Minibinder variants against a Tissierellia glutamate racemase

The target is glutamate racemase from Tissierellia, an enzyme that interconverts L- and D-glutamate. The site spans several helices and adjoining loops, where hydrophobic patches lie among arginines and lysines. All structures and binding effects described here are computed predictions rather than measurements.

Target sequence: MKVLVLDSGKGGKVVYKYLESMSPGIDLIYTSDEKNMPYGERSKGEIVKLTKKMVRPFKGEFAVLAPACNTISTALIETGNLRRNIVDIITPTVQVLRRQNLRHLGVISTSFTHNSGIYSRMLGAISLPSRNLARLIEEDDLDGVRKELEVLIPPLIKRRVTRLILGCTHYELIDYIIRDMYPHLELLYPGKYQAEAVLRRLDRLKGAGHGFKRK

Starting binder, 63 residues: MITFKEARRELRKLMRSGDESPEANDRIFRLIVDLFEAADDEPESTIESFLYSDVDQDDGDDD

Predicted complex (target, then binder):
């Protein structure tokens, strides 16, 4: 069974790599839409249309769609476009973190994800957006990344955030920089939670007749 | 018990309403969990439903 992993850019490769590591030999397709980046500044209707366009060439080639993008996932949720075989990045994250009943949560994200309020509404996370961080990461501008983090993170620490949700898969690529700059923050990884949810979905699709449930 | 379609529809309404009360936030949370749990109960491929939707309900328009 194939999984289609998608993102606007290269950040979704984080989830692709989680899946390869957790399930060696897994059958994966990756697609992206760099020419239409950034998605974080677009309307939710346009994000959904672009996402459908990205998926359409792979029609009939996969069993599970994994939007490895917080912005795309938020737009799918808000427009009522989640479907049975879509494993988004928001839903598994909310489920995992809600069960842990964590306090002092913060999130950094794109403007779209921040303005939706999805993490603050679902988890009580203190949310701050960055217009630039995903782009700086795509450009491999590590000095720019450090400068952006110096603006973005201290206000969250002042608000007593001790656990930081990396609310864009791009941000998981530079987690080592955040750890170096702010070693006292516990980092939370939506891409890892999504990958785990994809594997559970695949197991259910394979073993539906076995009477065995992972939950 | 709520179906996948019912949970999705209700979640969309709540997210569009802009209601930030604790009650609305708890309902949103439960609906997200319900969507995740109910996704395995649908009998048909839902990817084709996504690809062939004629209408994006989209950009703040009403149902």

Each mutant is made from and compared with the template, the best design up to that point. All changes are in the binder.

E37S/D40E/S49A alters loop residues Glu37, which grazes target Gln95, and Asp40, salt-bridged to target Arg201 and Arg204, plus Ser49 in helix 3, hydrogen-bonded to target Arg83. With these changes in place, predicted binding is weaker than for the template. No reliable pose emerges to show which change is responsible.

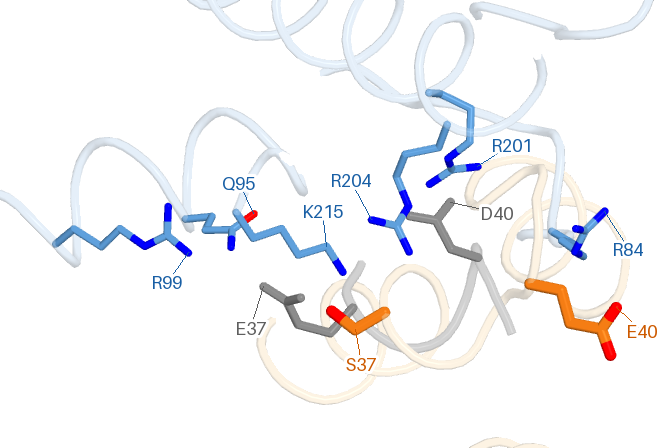
D40E and E37S laid onto the template pose near target Arg84, Gln95, Arg201 and Arg204, with old side chains gray, new ones orange and target residues blue. Dashes in these pictures mark polar contacts in a single prediction; the text goes by what most predictions agree on, which may be fewer bonds.

G18W/E42Y replaces two loop residues: Gly18, which brushes target Arg121, and Glu42, whose backbone hydrogen-bonds to target Arg84. Scored against the template, its modelled binding is far worse. The mutant cannot be placed with confidence; bulky rings may distort either loop.

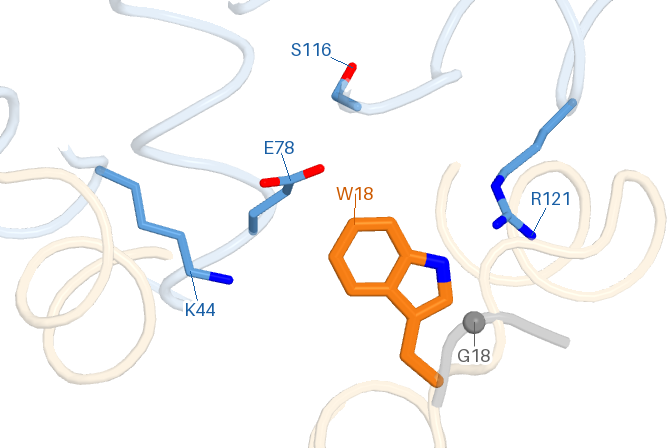
G18W laid onto the template pose near target Glu78 and Arg121.

R8G/E37L/E42W changes Glu37 and Glu42, beside target Gln95 and Arg84, and Arg8 in helix 1, which hydrogen-bonds to the backbone of target Gly80. Benchmarked against the template, it ranks lower for predicted binding. Its pose is uncertain, though glycine could weaken the helix and the hydrophobic replacements could disturb the loop.

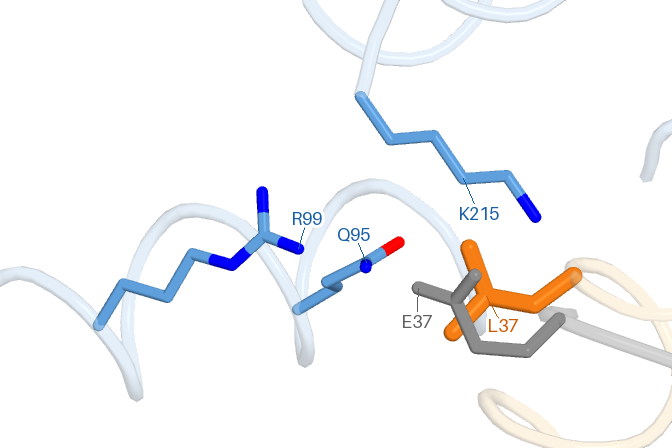
E37L laid onto the template pose near target Gln95 and Arg99.

R8A/F29Y/I32E alters Arg8, at target Gly80, and two helix 2 residues: Phe29, against target Val94 and Arg98, and Ile32, among target Ile77, Thr91, Val94 and Met122. Introduced together, these changes severely compromise predicted affinity. No dependable pose results. Burying glutamate in a largely hydrophobic patch is a plausible cost, but is not tested separately.

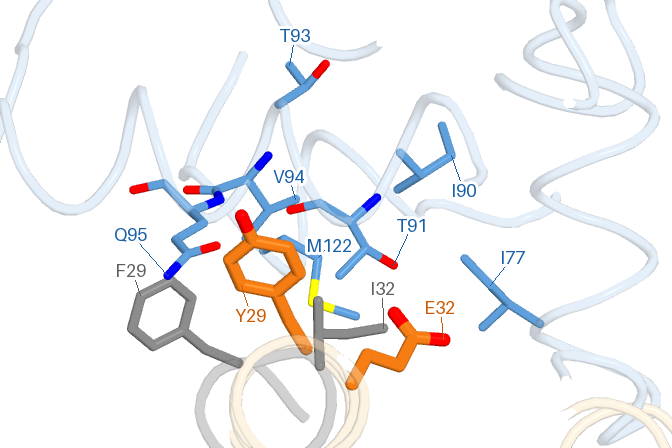
F29Y and I32E laid onto the template pose near target Ile77, Val94 and Met122.

F4L/I32E pairs the same Ile32 change with replacement of Phe4, which rests on target Leu82 and Arg83 from helix 1. The mutant is expected to fall far short of the template. Its pose is again unresolved. The shared glutamate is suspect, although losing the aromatic ring may also matter.

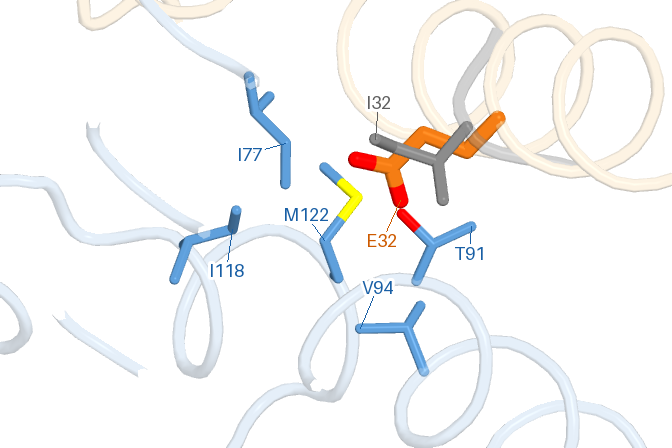
I32E with target Ile77, Thr91, Val94 and Met122.

R8Q replaces only Arg8, which bonds to target Gly80 but lies near the like charge of target Arg83. Predicted affinity rises sharply, and this mutant becomes the template. Gln8 keeps the hydrogen bond without the charge, probably relieving repulsion; accompanying changes may have masked such relief with glycine and alanine. Elsewhere, binder Asn25 gains a hydrogen bond to target Arg121, and binder Asp40 loses its salt bridge to target Arg201.

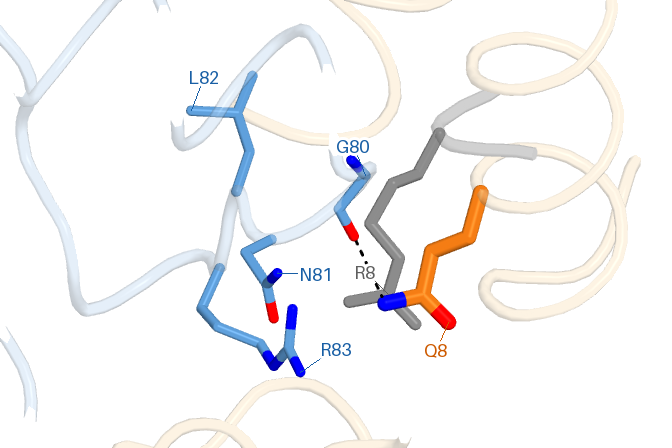
R8Q with target Gly80 and Arg83.

E44D/S45A alters loop residues Glu44, whose backbone bonds to target Arg83, and Ser45, which lies against target Arg84. With both in place, predicted binding is stronger, and the pair is carried forward. Asp44 retains its bond, while Ala45 adds a backbone-to-backbone hydrogen bond with target Arg84. The loop may sit better, but neither change can be credited alone.

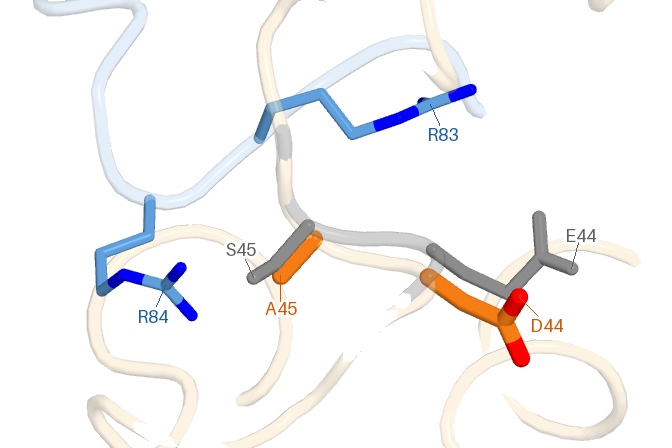
E44D and S45A with target Arg83 and Arg84.

D40E lengthens Asp40, which now salt-bridges to target Arg204 and bonds through its backbone to target Arg84. Its computed binding is judged about equivalent, and the template stays. Glu40 keeps the backbone bond and moves its salt bridge to target Arg84, apparently an even exchange.

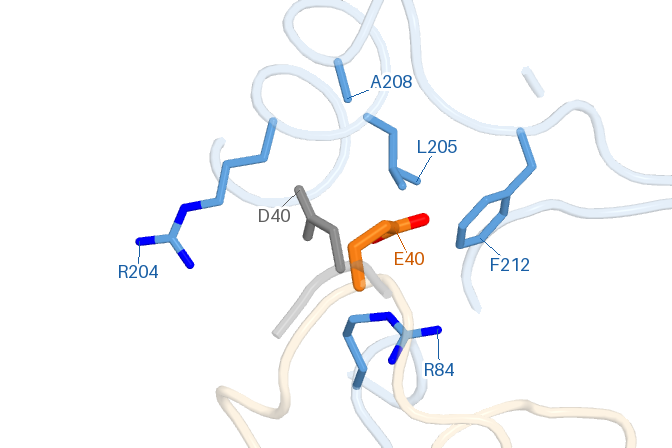
D40E with target Arg84 and Arg204.

E20I/A39Y/D40V changes loop residues Glu20, against target Arg121, and Ala39 and Asp40, both backbone-bonded to target Arg84. It ranks far below the template for predicted binding. There is no trustworthy pose, but tyrosine and branched valine may fit the loop poorly, and valine cannot replace the salt bridge to target Arg204.

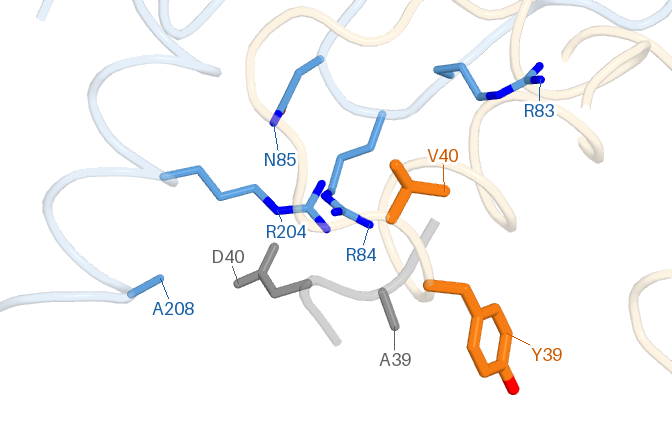
A39Y and D40V laid onto the template pose near target Arg84 and Arg204.

Q8S shortens Gln8, the hydrogen-bond partner of target Gly80. Introduced into the binder, it lowers predicted affinity. Ser8 is also neutral and keeps that bond, so local contacts do not explain the decline. Elsewhere, binder Phe36 loses contact with target Gln95.

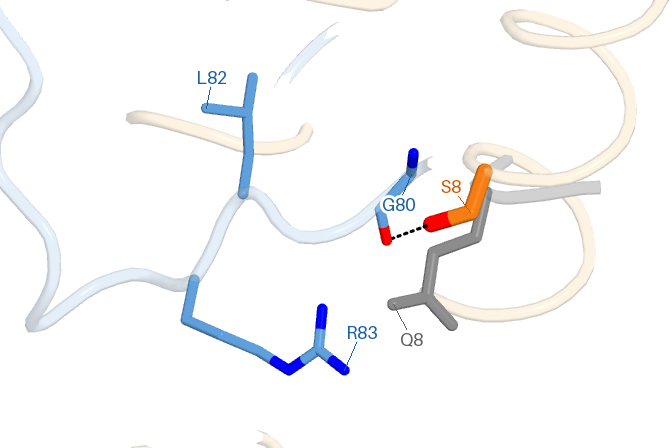
Q8S with target Gly80, Leu82 and Arg83.

F36A/D40E alters Asp40, paired with target Arg204, and Phe36 in helix 2, which covers target Val87, Thr91, Pro92, Gln95 and Arg201. The mutant is expected to roughly equal the template, which is retained. Ala36 makes only glancing contact, while Glu40 salt-bridges to target Arg84 and Arg201. The ring may be dispensable, or these charge pairs may offset its loss.

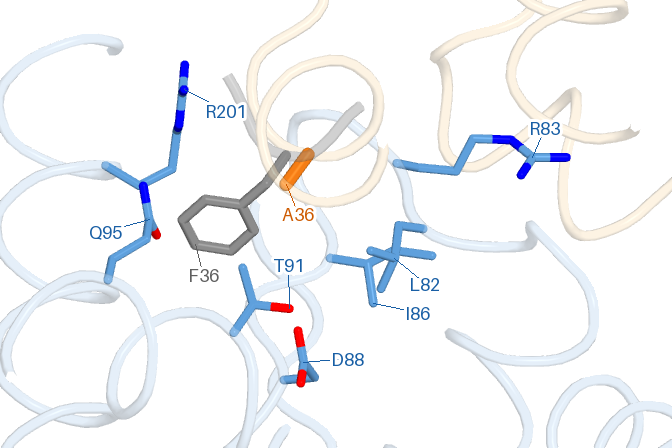
F36A with target Thr91, Gln95 and Arg201.

E37S replaces Glu37, which now hydrogen-bonds to target Gln95 and salt-bridges to target Arg201 and Arg204. Predicted affinity holds about steady, and the change is not kept. Ser37 scarcely reaches the target, suggesting that those polar contacts add little. With D40E also neutral, suspicion for the first mutant falls on S49A, although the template differed.

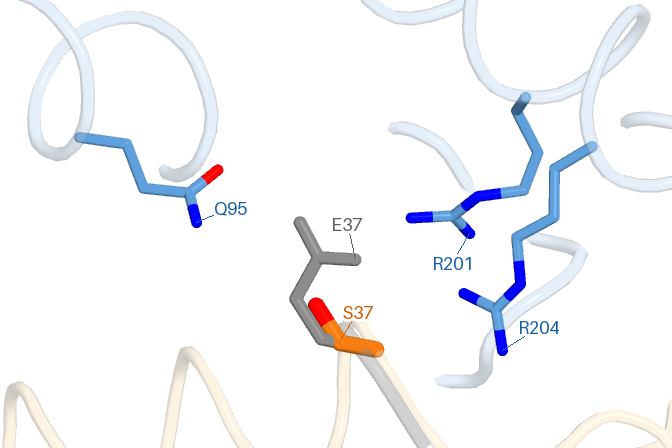
E37S with target Gln95, Arg201 and Arg204.

E20K/A38P/D40E alters Glu20, against target Arg121, and loop residues Ala38 and Asp40, which engage target Arg204 by a backbone bond and a salt bridge, respectively. With these changes in place, modelled binding is stronger, and all three enter the template. Lys20 still touches target Arg121, while Pro38 packs against target Arg84 and Glu40 keeps the backbone bond to it. Proline may steady the loop, but its contribution is not isolated.

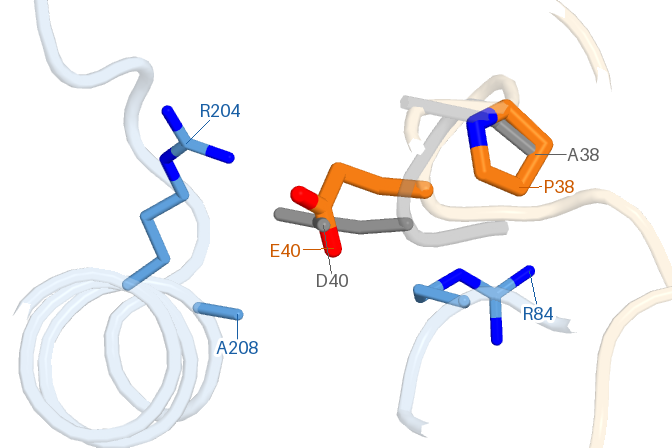
A38P and D40E with target Arg84 and Arg204.

E42D/D44Q/Y52E changes Glu42 and Asp44, backbone-bonded to target Arg84 and Arg83, and Tyr52 in helix 3, against target Lys59. Scored against the template, its predicted binding is far worse. Asp42 now meets target Lys213, Gln44 bonds to the backbone of target Phe62, and Glu52 has no stable partner. Binder Ala39 and Glu40 lose their bonds to target Arg84, suggesting a displaced loop.

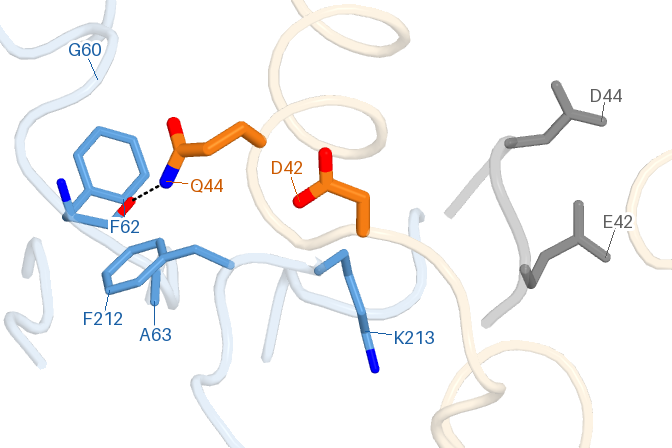
E42D and D44Q near target Phe62 and Lys213, with the template laid onto the new pose.

T46E replaces loop residue Thr46, which only skims target Arg83 and Arg84. Benchmarked against the template, it ranks far lower for predicted binding. Glu46 is similarly peripheral and forms no salt bridge. The contacts do not explain the drop; threonine may support the loop's shape.

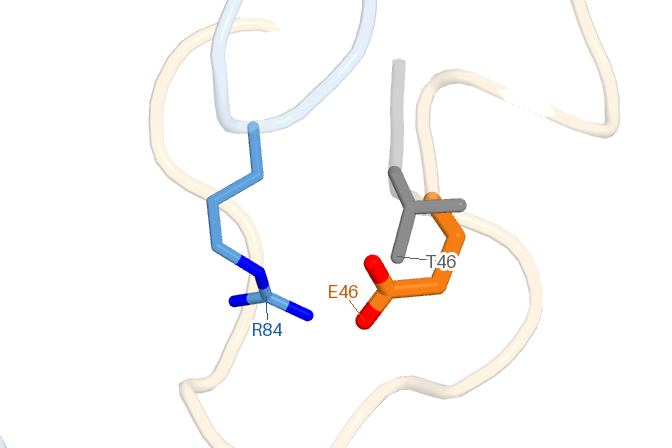
T46E with target Arg84.

E37I/E42Q/I47V alters Glu37 and Glu42, bonded to target Gln95 and Arg84, and Ile47 in helix 3, against target Phe62, Asn85 and Ile86. Together the changes greatly reduce computed affinity. Val47 keeps the same partners, but Ile37 and Gln42 lose their bonds, and binder Ala39 and Glu40 lose theirs to target Arg84. Loop disruption is again a plausible cause.

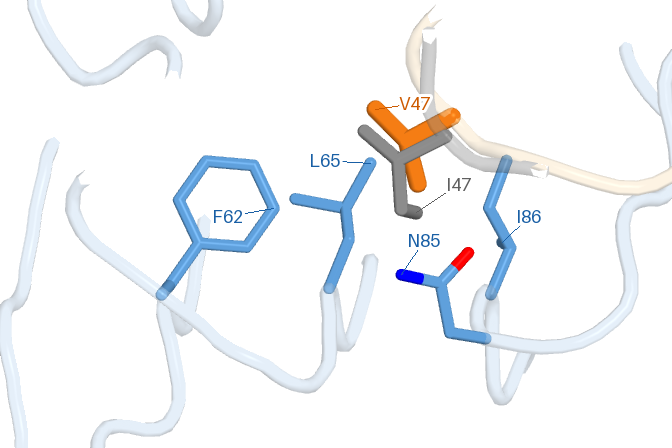
I47V with target Phe62, Asn85 and Ile86.

F4D puts an acid in place of Phe4, which lies against target Arg83. The mutant is expected to fall far short of the template. Asp4 gains a salt bridge to target Arg84, but binder Pro38 leaves that arginine and binder Gln8 loses its bond to target Gly80. The charge pair seems a poor substitute for aromatic packing.

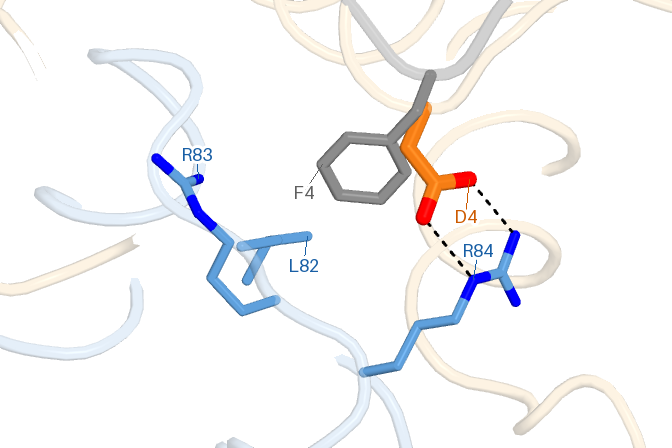
F4D with target Leu82, Arg83 and Arg84.

F29V/L51E/D59L changes Phe29, against target Val94, Gln95, Arg98 and Met122; Leu51 in helix 3, against target Lys52, Val55 and Lys59; and loop residue Asp59, which has no lasting contact. Predicted affinity falls steeply. The pose shifts, Val29 loses target Val94 and Gln95, Glu51 trades its packing for a salt bridge to target Arg56, and Leu59 remains unengaged. Reduced hydrophobic contact on both helices probably contributes.

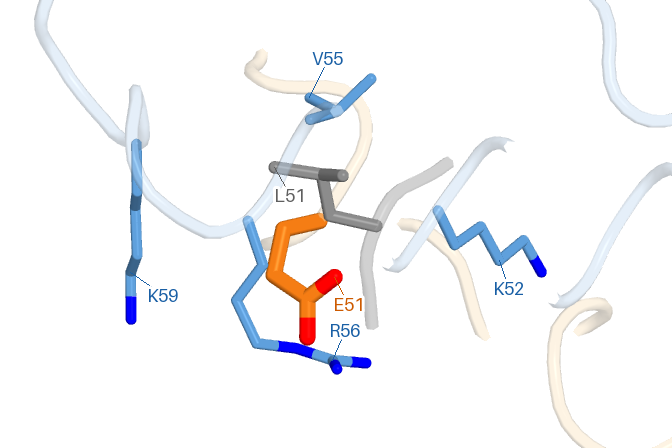
L51E with target Lys52, Val55, Arg56 and Lys59.

The best design overall carries R8Q/E20K/A38P/D40E/E44D/S45A. Its interface is confidently modelled, and its predicted binding is far better than that of the starting binder.

Final sequence: MITFKEAQRELRKLMRSGDKSPEANDRIFRLIVDLFEPAEDEPDATIESFLYSDVDQDDGDDD

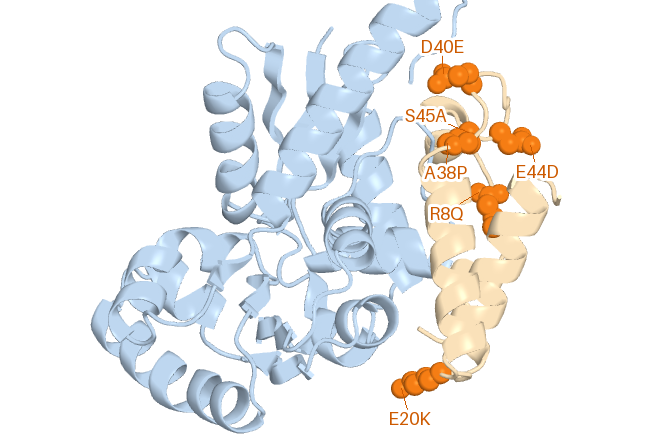
The final complex, with the target pale blue, the binder pale orange and side chains that differ from the start as orange spheres.

The predictions favor hydrophobic packing from all three binder helices: Phe4 against target Arg83, Phe29 and Ile32 over target Ile77, Thr91, Val94 and Met122, and Ile47, Phe50 and Leu51 around target Val55, Phe62 and Ile86. Of these, only Phe4 is changed in isolation. Binder position 8 does best with glutamine, a neutral hydrogen-bond partner for target Gly80. The loop from binder Pro38 to Thr46 holds target Arg83 and Arg84 mainly through its backbone and appears to need side chains that preserve its shape, with Pro38, Glu42, Asp44, Ala45 and Thr46 in the favored combination. Positions 36 and 37 tolerate smaller residues in the settings tried, and position 40 accepts either acid. The predictions disfavor arginine at position 8, mutants that put aromatic rings into the loops, and those with acids at positions 4, 32, 46 or 51. Although the site is rich in positive charge, a new salt bridge is not expected to repay lost packing or a disturbed loop.